Learning what a DUF302 domain surface asks of a small binder

The target is a DUF302 domain-containing protein from Gammaproteobacteria, and the sequence below may be one domain of it. DUF marks a domain family named before its function was known.

Target sequence: MMRHLILITLFLQATLAMAQPPITPDDAPIIVYQLQDDYESIKSNLELAITGRGMLISKTLHISEMFERTAADTGLTNNLYGKAESLEFCNIKLSHQMSSVHPANLSICPLTIGIYTLKSQPGELFLSYQRPQMLGNATEAEAALIKLYEGIIREAME

The site combines a helical stretch (S44, N45, E47, L48, A49, T51, G52, R53), the loop after it (G54, M55, L56), and the residues E155, A156 and E158 near the far end of the chain. It offers acids at E47, E155 and E158, one base at R53, and greasy side chains at L48 and L56. Both the structures and the outcomes described here are computed, not measured: plausible, but only predictions.

The binder is a 66-residue minibinder with three helices.

Starting design: MHIDPGLDESIVEQLREEIAKIFAEADGDEEEARRLVRELHKELHKNGLKEYVKAALELYVEEKAQ

Predicted complex (target, then binder):
Amino acid sequence: MMRHLILITLFLQATLAMAQPPITPDDAPIIVYQLQDDYESIKSNLELAITGRGMLISKTLHISEMFERTAADTGLTNNLYGKAESLEFCNIKLSHQMSSVHPANLSICPLTIGIYTLKSQPGELFLSYQRPQMLGNATEAEAALIKLYEGIIREAME
Amino acid sequence: MHIDPGLDESIVEQLREEIAKIFAEADGDEEEARRLVRELHKELHKNGLKEYVKAALELYVEEKAQ
Repeated sequence: MMRHLILITLFLQATLAMAQPPITPDDAPIIVYQLQDDYESIKSNLELAITGRGMLISKTLHISEMFERTAADTGLTNNLYGKAESLEFCNIKLSHQMSSVHPANLSICPLTIGIYTLKSQPGELFLSYQRPQMLGNATEAEAALIKLYEGIIREAME
Repeated sequence: MHIDPGLDESIVEQLREEIAKIFAEADGDEEEARRLVRELHKELHKNGLKEYVKAALELYVEEKAQ
């Protein structure tokens, strides 16, 4: 009886520890997280995690709605996304840091996090961001931006 | 100051004051403050008021930046 209780406890702890890794390789140009949760709940959590860090969301791009709205004019149907949006925000301190390393790093802004569902995978929700790749001696600035994205996404998935 | 016109401004302002108190009481523990704001949002969402905490947090951030 005691051995079965210990095994159950260890199993639960192991599953909690492994719930949050990205699904993409470590060197992928886009970092993707996957979870099973309500789209609007996770979107609200992303918004609170961004805004609670002192940043404002400057724009929300409604990507899947744009695909659907333009399908007649383009001849392209949205067979991919159930729902897909991109949250745009800015970090003034990071913008100064990135620009000071190389002025062309301006093109890293605005910062974005994507949230989407796939028609082929009902019940699954995805969060994504671009791995920063900057000009100049940018290792510290790249690490700071990755830390920001990871903090926002990890908070949103809690 | 900009508040979504579909929301009751007095409720948004009351929530902004509660959020300011959360951050002040956290005394620099911003991760804990954000966690408490997220819990407040979950609570209001249960009562159909999900947009109010978002609006209040945005107002708090805008006012603090001035």

In its model, helix 2 of the binder brings R34 to the target's G52, R53 and E155, R38 to E155 and E158, and H41 to L48. Helix 3 brings K54 to E47, L57 to L48, T51 and G52, V61 to T51, G54 and L56, and both E58 and E62 to L56. This design is the first reference; a mutant replaces it only if predicted to bind more strongly.

What happens when binder residues R34 on helix 2 and L57 on helix 3 change together, R34->T and L57->M? The mutant is expected to be a far weaker binder. R34 pairs with the target's E155, despite sitting near the like-charged R53, and L57 packs against L48, T51 and G52. The model finds no reliable placement for the mutant. Threonine cannot supply the lost positive charge, a likely factor, but the pair hides each substitution's share.

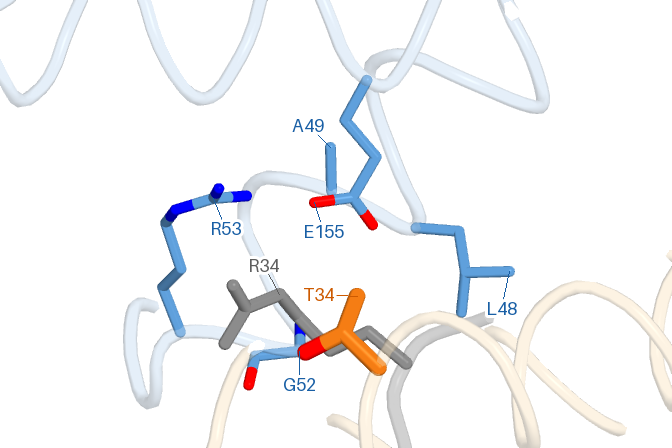
Close-up of R34->T, with the old side chain gray, the new one orange, and the target's L48, A49, G52, R53 and E155 blue. Each close-up shows one of several predicted models, with close polar atoms joined by dashes; a bond that most other predictions lack is treated as absent in the text.

Can a larger aromatic help at binder position 41, in a mutant with E39->R and H41->F, both on helix 2? It is expected to be a weaker binder. F41 keeps the contact with the target's L48 and adds S44, while K54 also gains a hydrogen bond to S44. Position 39 has no steady target contact before or after. The contacts, richer if anything, do not explain the loss.

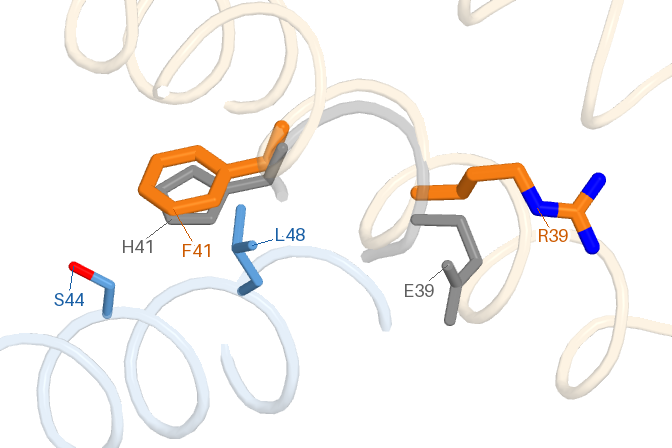
Close-up of H41->F and E39->R, with the target's S44 and L48.

What if F23 on helix 1 and R38 on helix 2 of the binder become F23->L and R38->F? This is expected to hurt badly. R38 forms salt bridges with the target's E155 and E158; F23 only grazes G52. The mutant's pose cannot be trusted. An uncharged phenylalanine cannot pair with two acids, which may matter here, though F23->L could also contribute.

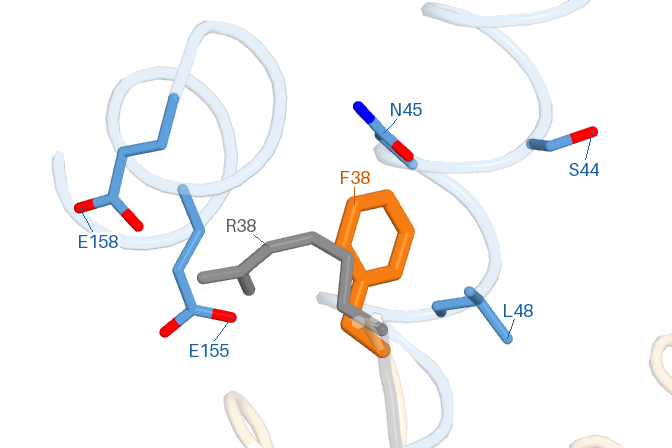
Close-up of R38->F, laid onto the earlier design's pose, with the target's S44, N45, L48, E155 and E158.

Suppose the charge is kept at one binder position and reversed at another: R38->K on helix 2 with K54->E on helix 3. How does the mutant fare? It is expected to be a far weaker binder, again without a dependable pose. In the reference, K54 makes a salt bridge with the target's E47, so glutamate would put like charges together. That is a reasonable suspect, but this mutant alone cannot clear R38->K.

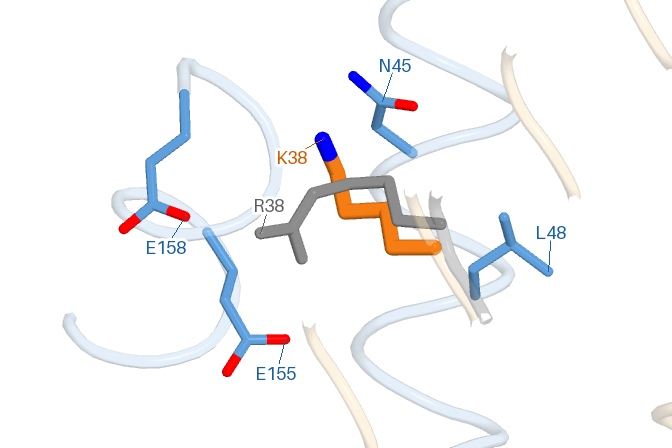
Close-up of R38->K, laid onto the earlier design's pose, with the target's N45, L48, E155 and E158.

Do two modest changes on helix 3 of the binder, E58->D and V61->L, improve the fit? No: together they are expected to hurt a great deal. E58 rests on the target's L56, and V61 on T51, G54 and L56. With no settled pose, the new contacts cannot be read. One side chain becomes shorter and the other longer, so a disturbed fit is possible, but neither can be singled out.

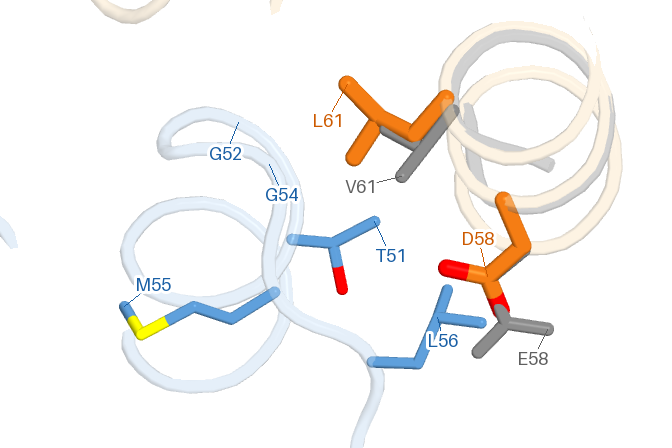
Close-up of V61->L and E58->D, laid onto the earlier design's pose, with the target's T51, G52, G54, M55 and L56.

Would a greasy residue do better at binder position 58, as E58->L? This mutant is expected to be a weaker binder. E58 lies against the target's L56, whereas L58 turns to T51. V61 and E62 also lose their contacts with L56. The added greasiness apparently does not repay what is lost around that leucine.

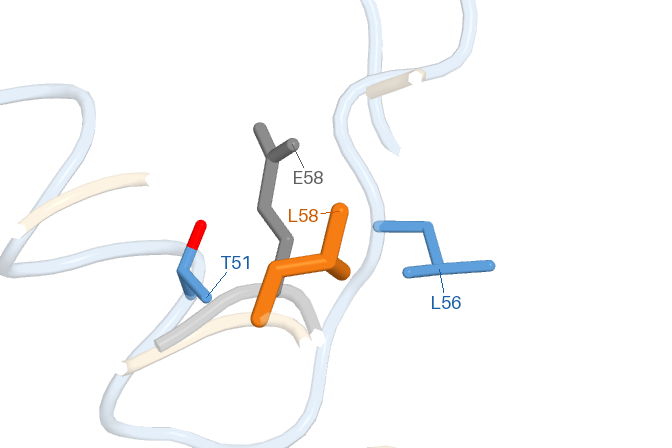
Close-up of E58->L, with the target's T51 and L56.

And the opposite exchange, greasy to polar, at binder position 57 on helix 3: L57->S? It too is expected to hurt. L57 packs on the target's L48, T51 and G52; S57 only brushes S44 and L48, and the whole binder settles in a different pose. Serine is smaller and more polar, so it probably fills this patch poorly.

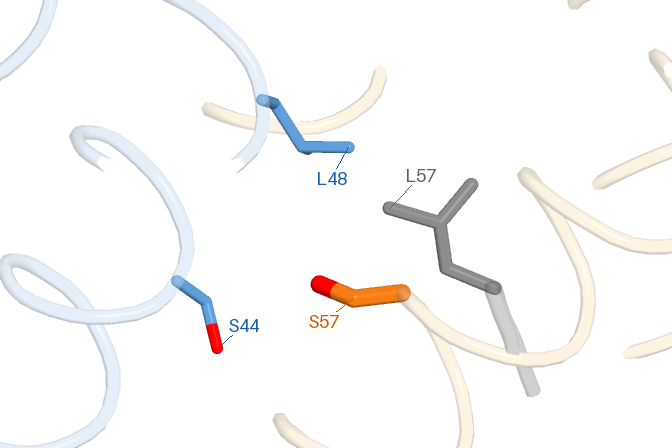
Close-up of L57->S, with the old binder laid onto the new pose and the target's S44 and L48.

How much can F23 on helix 1 of the binder matter, if it is changed alone to F23->N? A great deal, it seems: the mutant is expected to be a far weaker binder. Yet F23 merely grazes the target's G52, and the mutant has no trustworthy pose. So slight a contact does not explain so large a loss. Swapping a large aromatic for a small polar residue may upset the binder itself, but the contacts cannot show this.

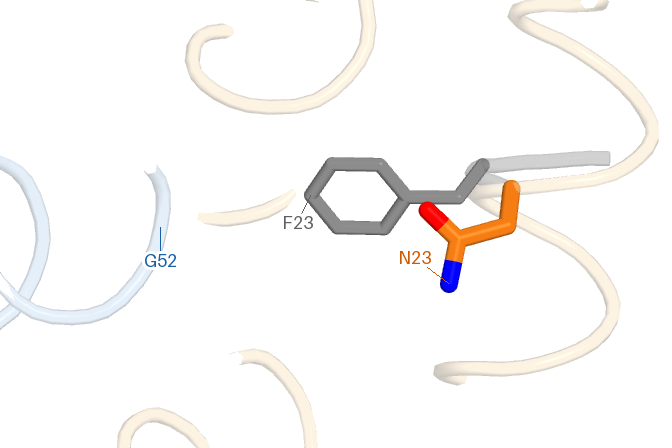
Close-up of F23->N, laid onto the earlier design's pose, with the target's G52.

What does the reference gain or lose from R38->K on helix 2 together with E62->R on helix 3? The mutant is expected to be a stronger binder, and both substitutions carry forward. K38 gives up the salt bridges to the target's E155 and E158 but forms hydrogen bonds to their backbone and packs on N45. R62 still rests on L56, though E58 no longer does. Lysine keeps the positive charge near the acids, which may help; the credit stays shared.

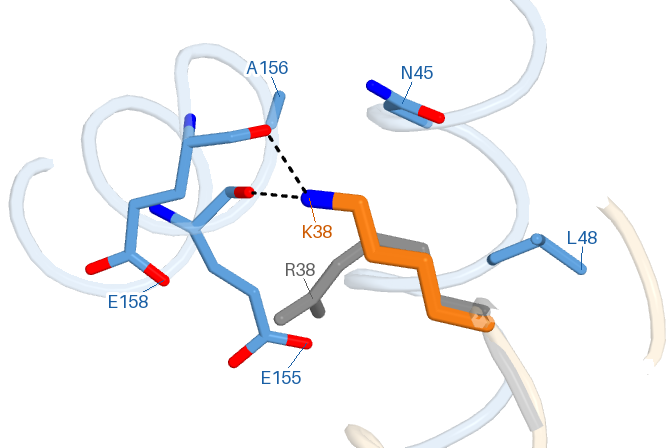
Close-up of R38->K, with the target's N45, L48, E155, A156 and E158.

With lysine now at binder position 38, can histidine stand in for it, as K38->H? It is expected to be a far weaker binder. The hydrogen bonds to the backbone of the target's E155 and E158 disappear, leaving light touches on N45 and L48. Histidine is shorter and often uncharged, so it is probably a poor substitute beside these acids.

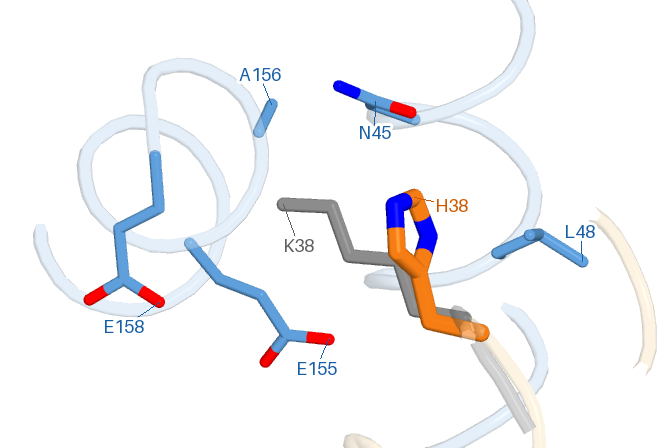
Close-up of K38->H, with the target's N45, L48, E155, A156 and E158.

Next come two binder positions without steady target contacts: what do E31->A on helix 2 and A65->Q on helix 3 do together? They are expected to help, and the mutant becomes the reference. Q65 now hydrogen-bonds to the backbone of the target's G54, while A31 still makes no steady contact. Glutamine's polar side chain can form a bond that alanine's cannot, a plausible source of the gain, but the two substitutions are not separated.

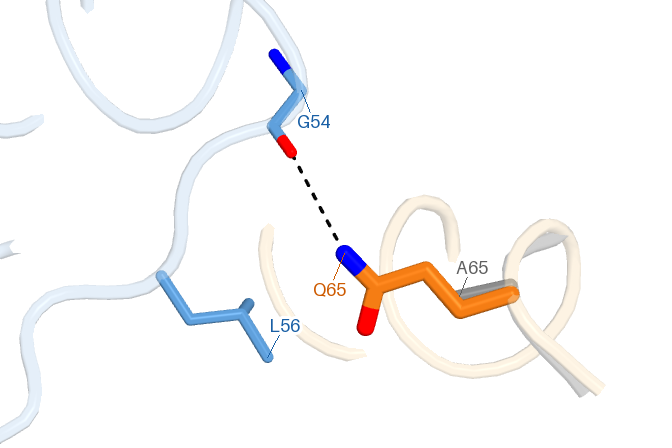
Close-up of A65->Q, with the target's G54 and L56.

Can K54 on helix 3 of the binder give up its charge yet stay polar, as K54->N? This mutant is expected to be a weaker binder. N54 hydrogen-bonds to the target's S44, including its backbone, and to E47, and H41 also gains a bond to S44. But the salt bridge with E47 is gone, and R34 no longer packs on E155. Losing the positive charge beside an acid probably outweighs the new bonds.

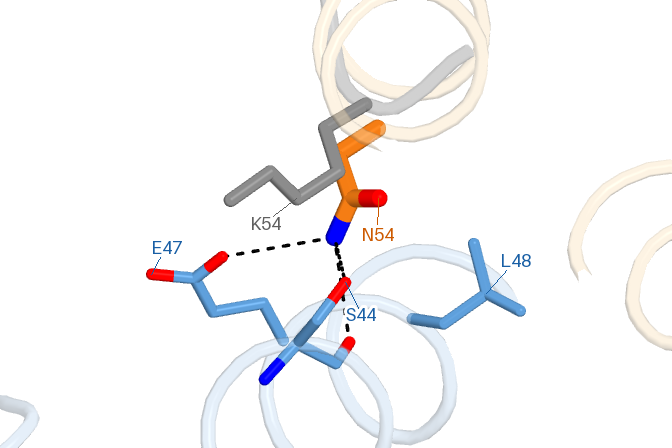
Close-up of K54->N, with the target's S44, E47 and L48.

What if binder residue R34 on helix 2 is replaced, alone, by a large aromatic, R34->W? It is expected to hurt severely. The reference arginine packs on the target's G52, R53 and E155 and pairs with E155; the mutant has no dependable pose. Tryptophan offers bulk but no charge, so the lost pairing is a likely reason.

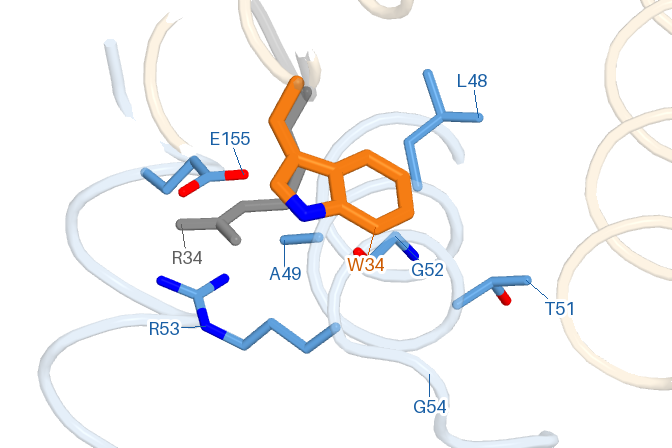
Close-up of R34->W, laid onto the earlier design's pose, with the target's L48, A49, T51, G52, R53, G54 and E155.

Does a polar but uncharged residue serve better there, in a mutant combining R34->Q with V37->F, also on helix 2? It is expected to be a far weaker binder, and its pose is unreliable. Glutamine cannot replace the salt bridge with the target's E155. V37 only skims L48, and its change to a bulkier phenylalanine may add to the harm.

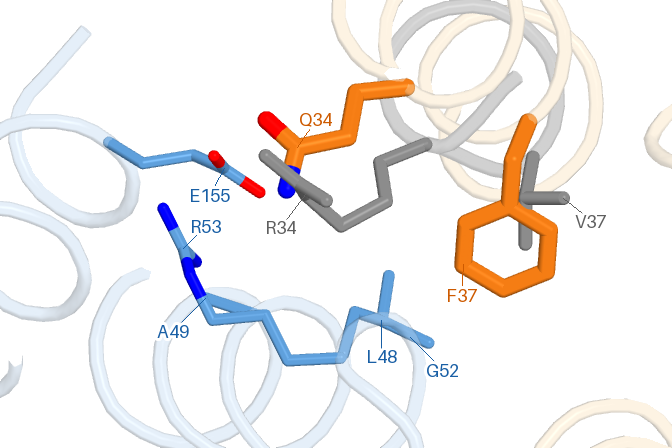
Close-up of R34->Q and V37->F, laid onto the earlier design's pose, with the target's L48, A49, G52, R53 and E155.

What does proline do within helix 3 of the binder, as E58->P? The mutant is expected to be a weaker binder. E58 lightly touches the target's T51 and L56; P58 packs on T51 alone. K54 gains a hydrogen bond to S44 but loses its packing on E47, and Q65 loses its bond to G54. Proline generally suits the middle of a helix poorly, which may be why the effects spread.

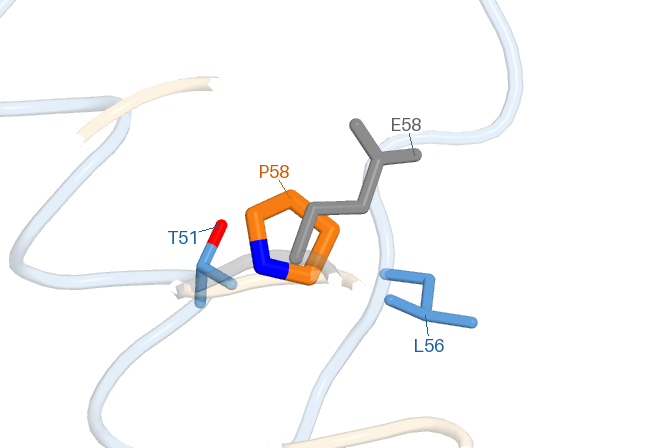
Close-up of E58->P, with the target's T51 and L56.

Could R34->F succeed on helix 2 if L57->V accompanies it on helix 3? No, the pair is expected to hurt badly, and no firm pose emerges. Phenylalanine, too, lacks the charge that meets the target's E155. Valine is smaller than the leucine that packs on L48, T51 and G52, so it may also contribute.

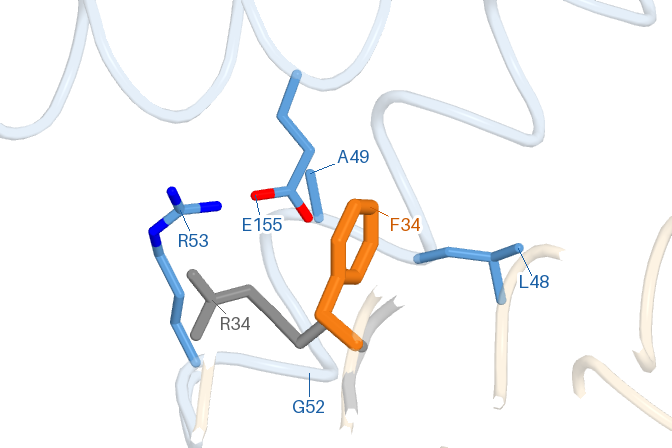
Close-up of R34->F, laid onto the earlier design's pose, with the target's L48, A49, G52, R53 and E155.

What of K50->G on helix 3 of the binder, a position that does not steadily touch the target? It is expected to be a stronger binder, and it becomes the reference. G50 makes no steady contact either, but K54 gains a hydrogen bond to the target's S44. How a change at 50 leads to that bond is not visible in the contacts.

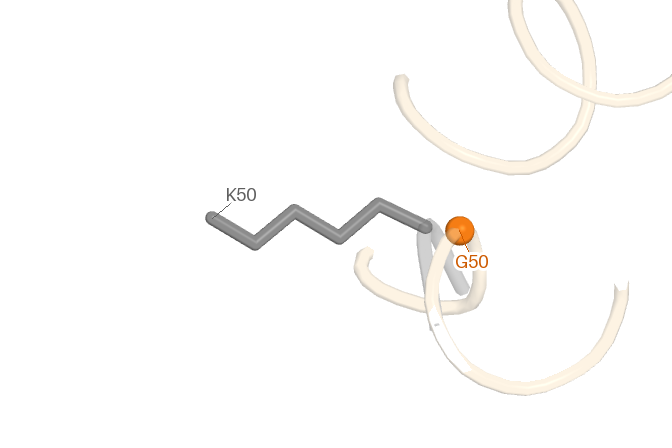
Close-up of K50->G, where no target residue is close enough to be drawn.

That last mutant is the best overall, and is expected to be a far stronger binder than the starting design. It carries E31->A, R38->K, K50->G, E62->R and A65->Q.

Final design: MHIDPGLDESIVEQLREEIAKIFAEADGDEAEARRLVKELHKELHKNGLGEYVKAALELYVREKQQ

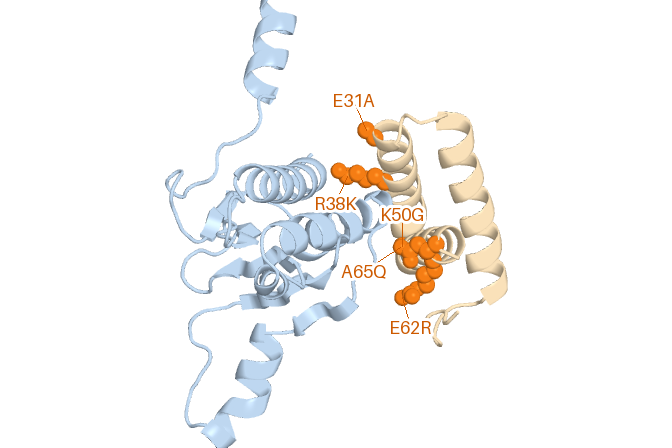
The whole final complex, with the target pale blue, the binder pale orange, and the side chains that differ from the start shown as orange spheres.

What, then, does this target want from a binder? The predictions favor positive charge facing its acids. Arginine at 34, near E155, is the clearest case: every mutant lacking it is expected to be far weaker, including R34->W alone. Lysine at 54 suits E47 and S44; asparagine alone is worse, and glutamate fares badly in a pair. At 38, lysine works in the best design, histidine alone does not, and phenylalanine fails in a pair.

Between these charges, the predictions favor a greasy leucine at 57 against L48, T51 and G52; serine alone is worse, while methionine and valine were only tried alongside changes at R34. V61 packs on T51, G54 and L56, but its own share is untested. Glutamine at 65 and arginine at 62 appear in improved designs, each with a partner that shares the credit.

The predictions advise against removing or reversing the charges at 34 and 54, against leucine or proline at 58, and against asparagine at 23, despite that residue's slight contact. They also caution that more contacts need not bring stronger predicted binding, as the mutant with F41 suggests, and that a position away from the target, such as 50, can still matter.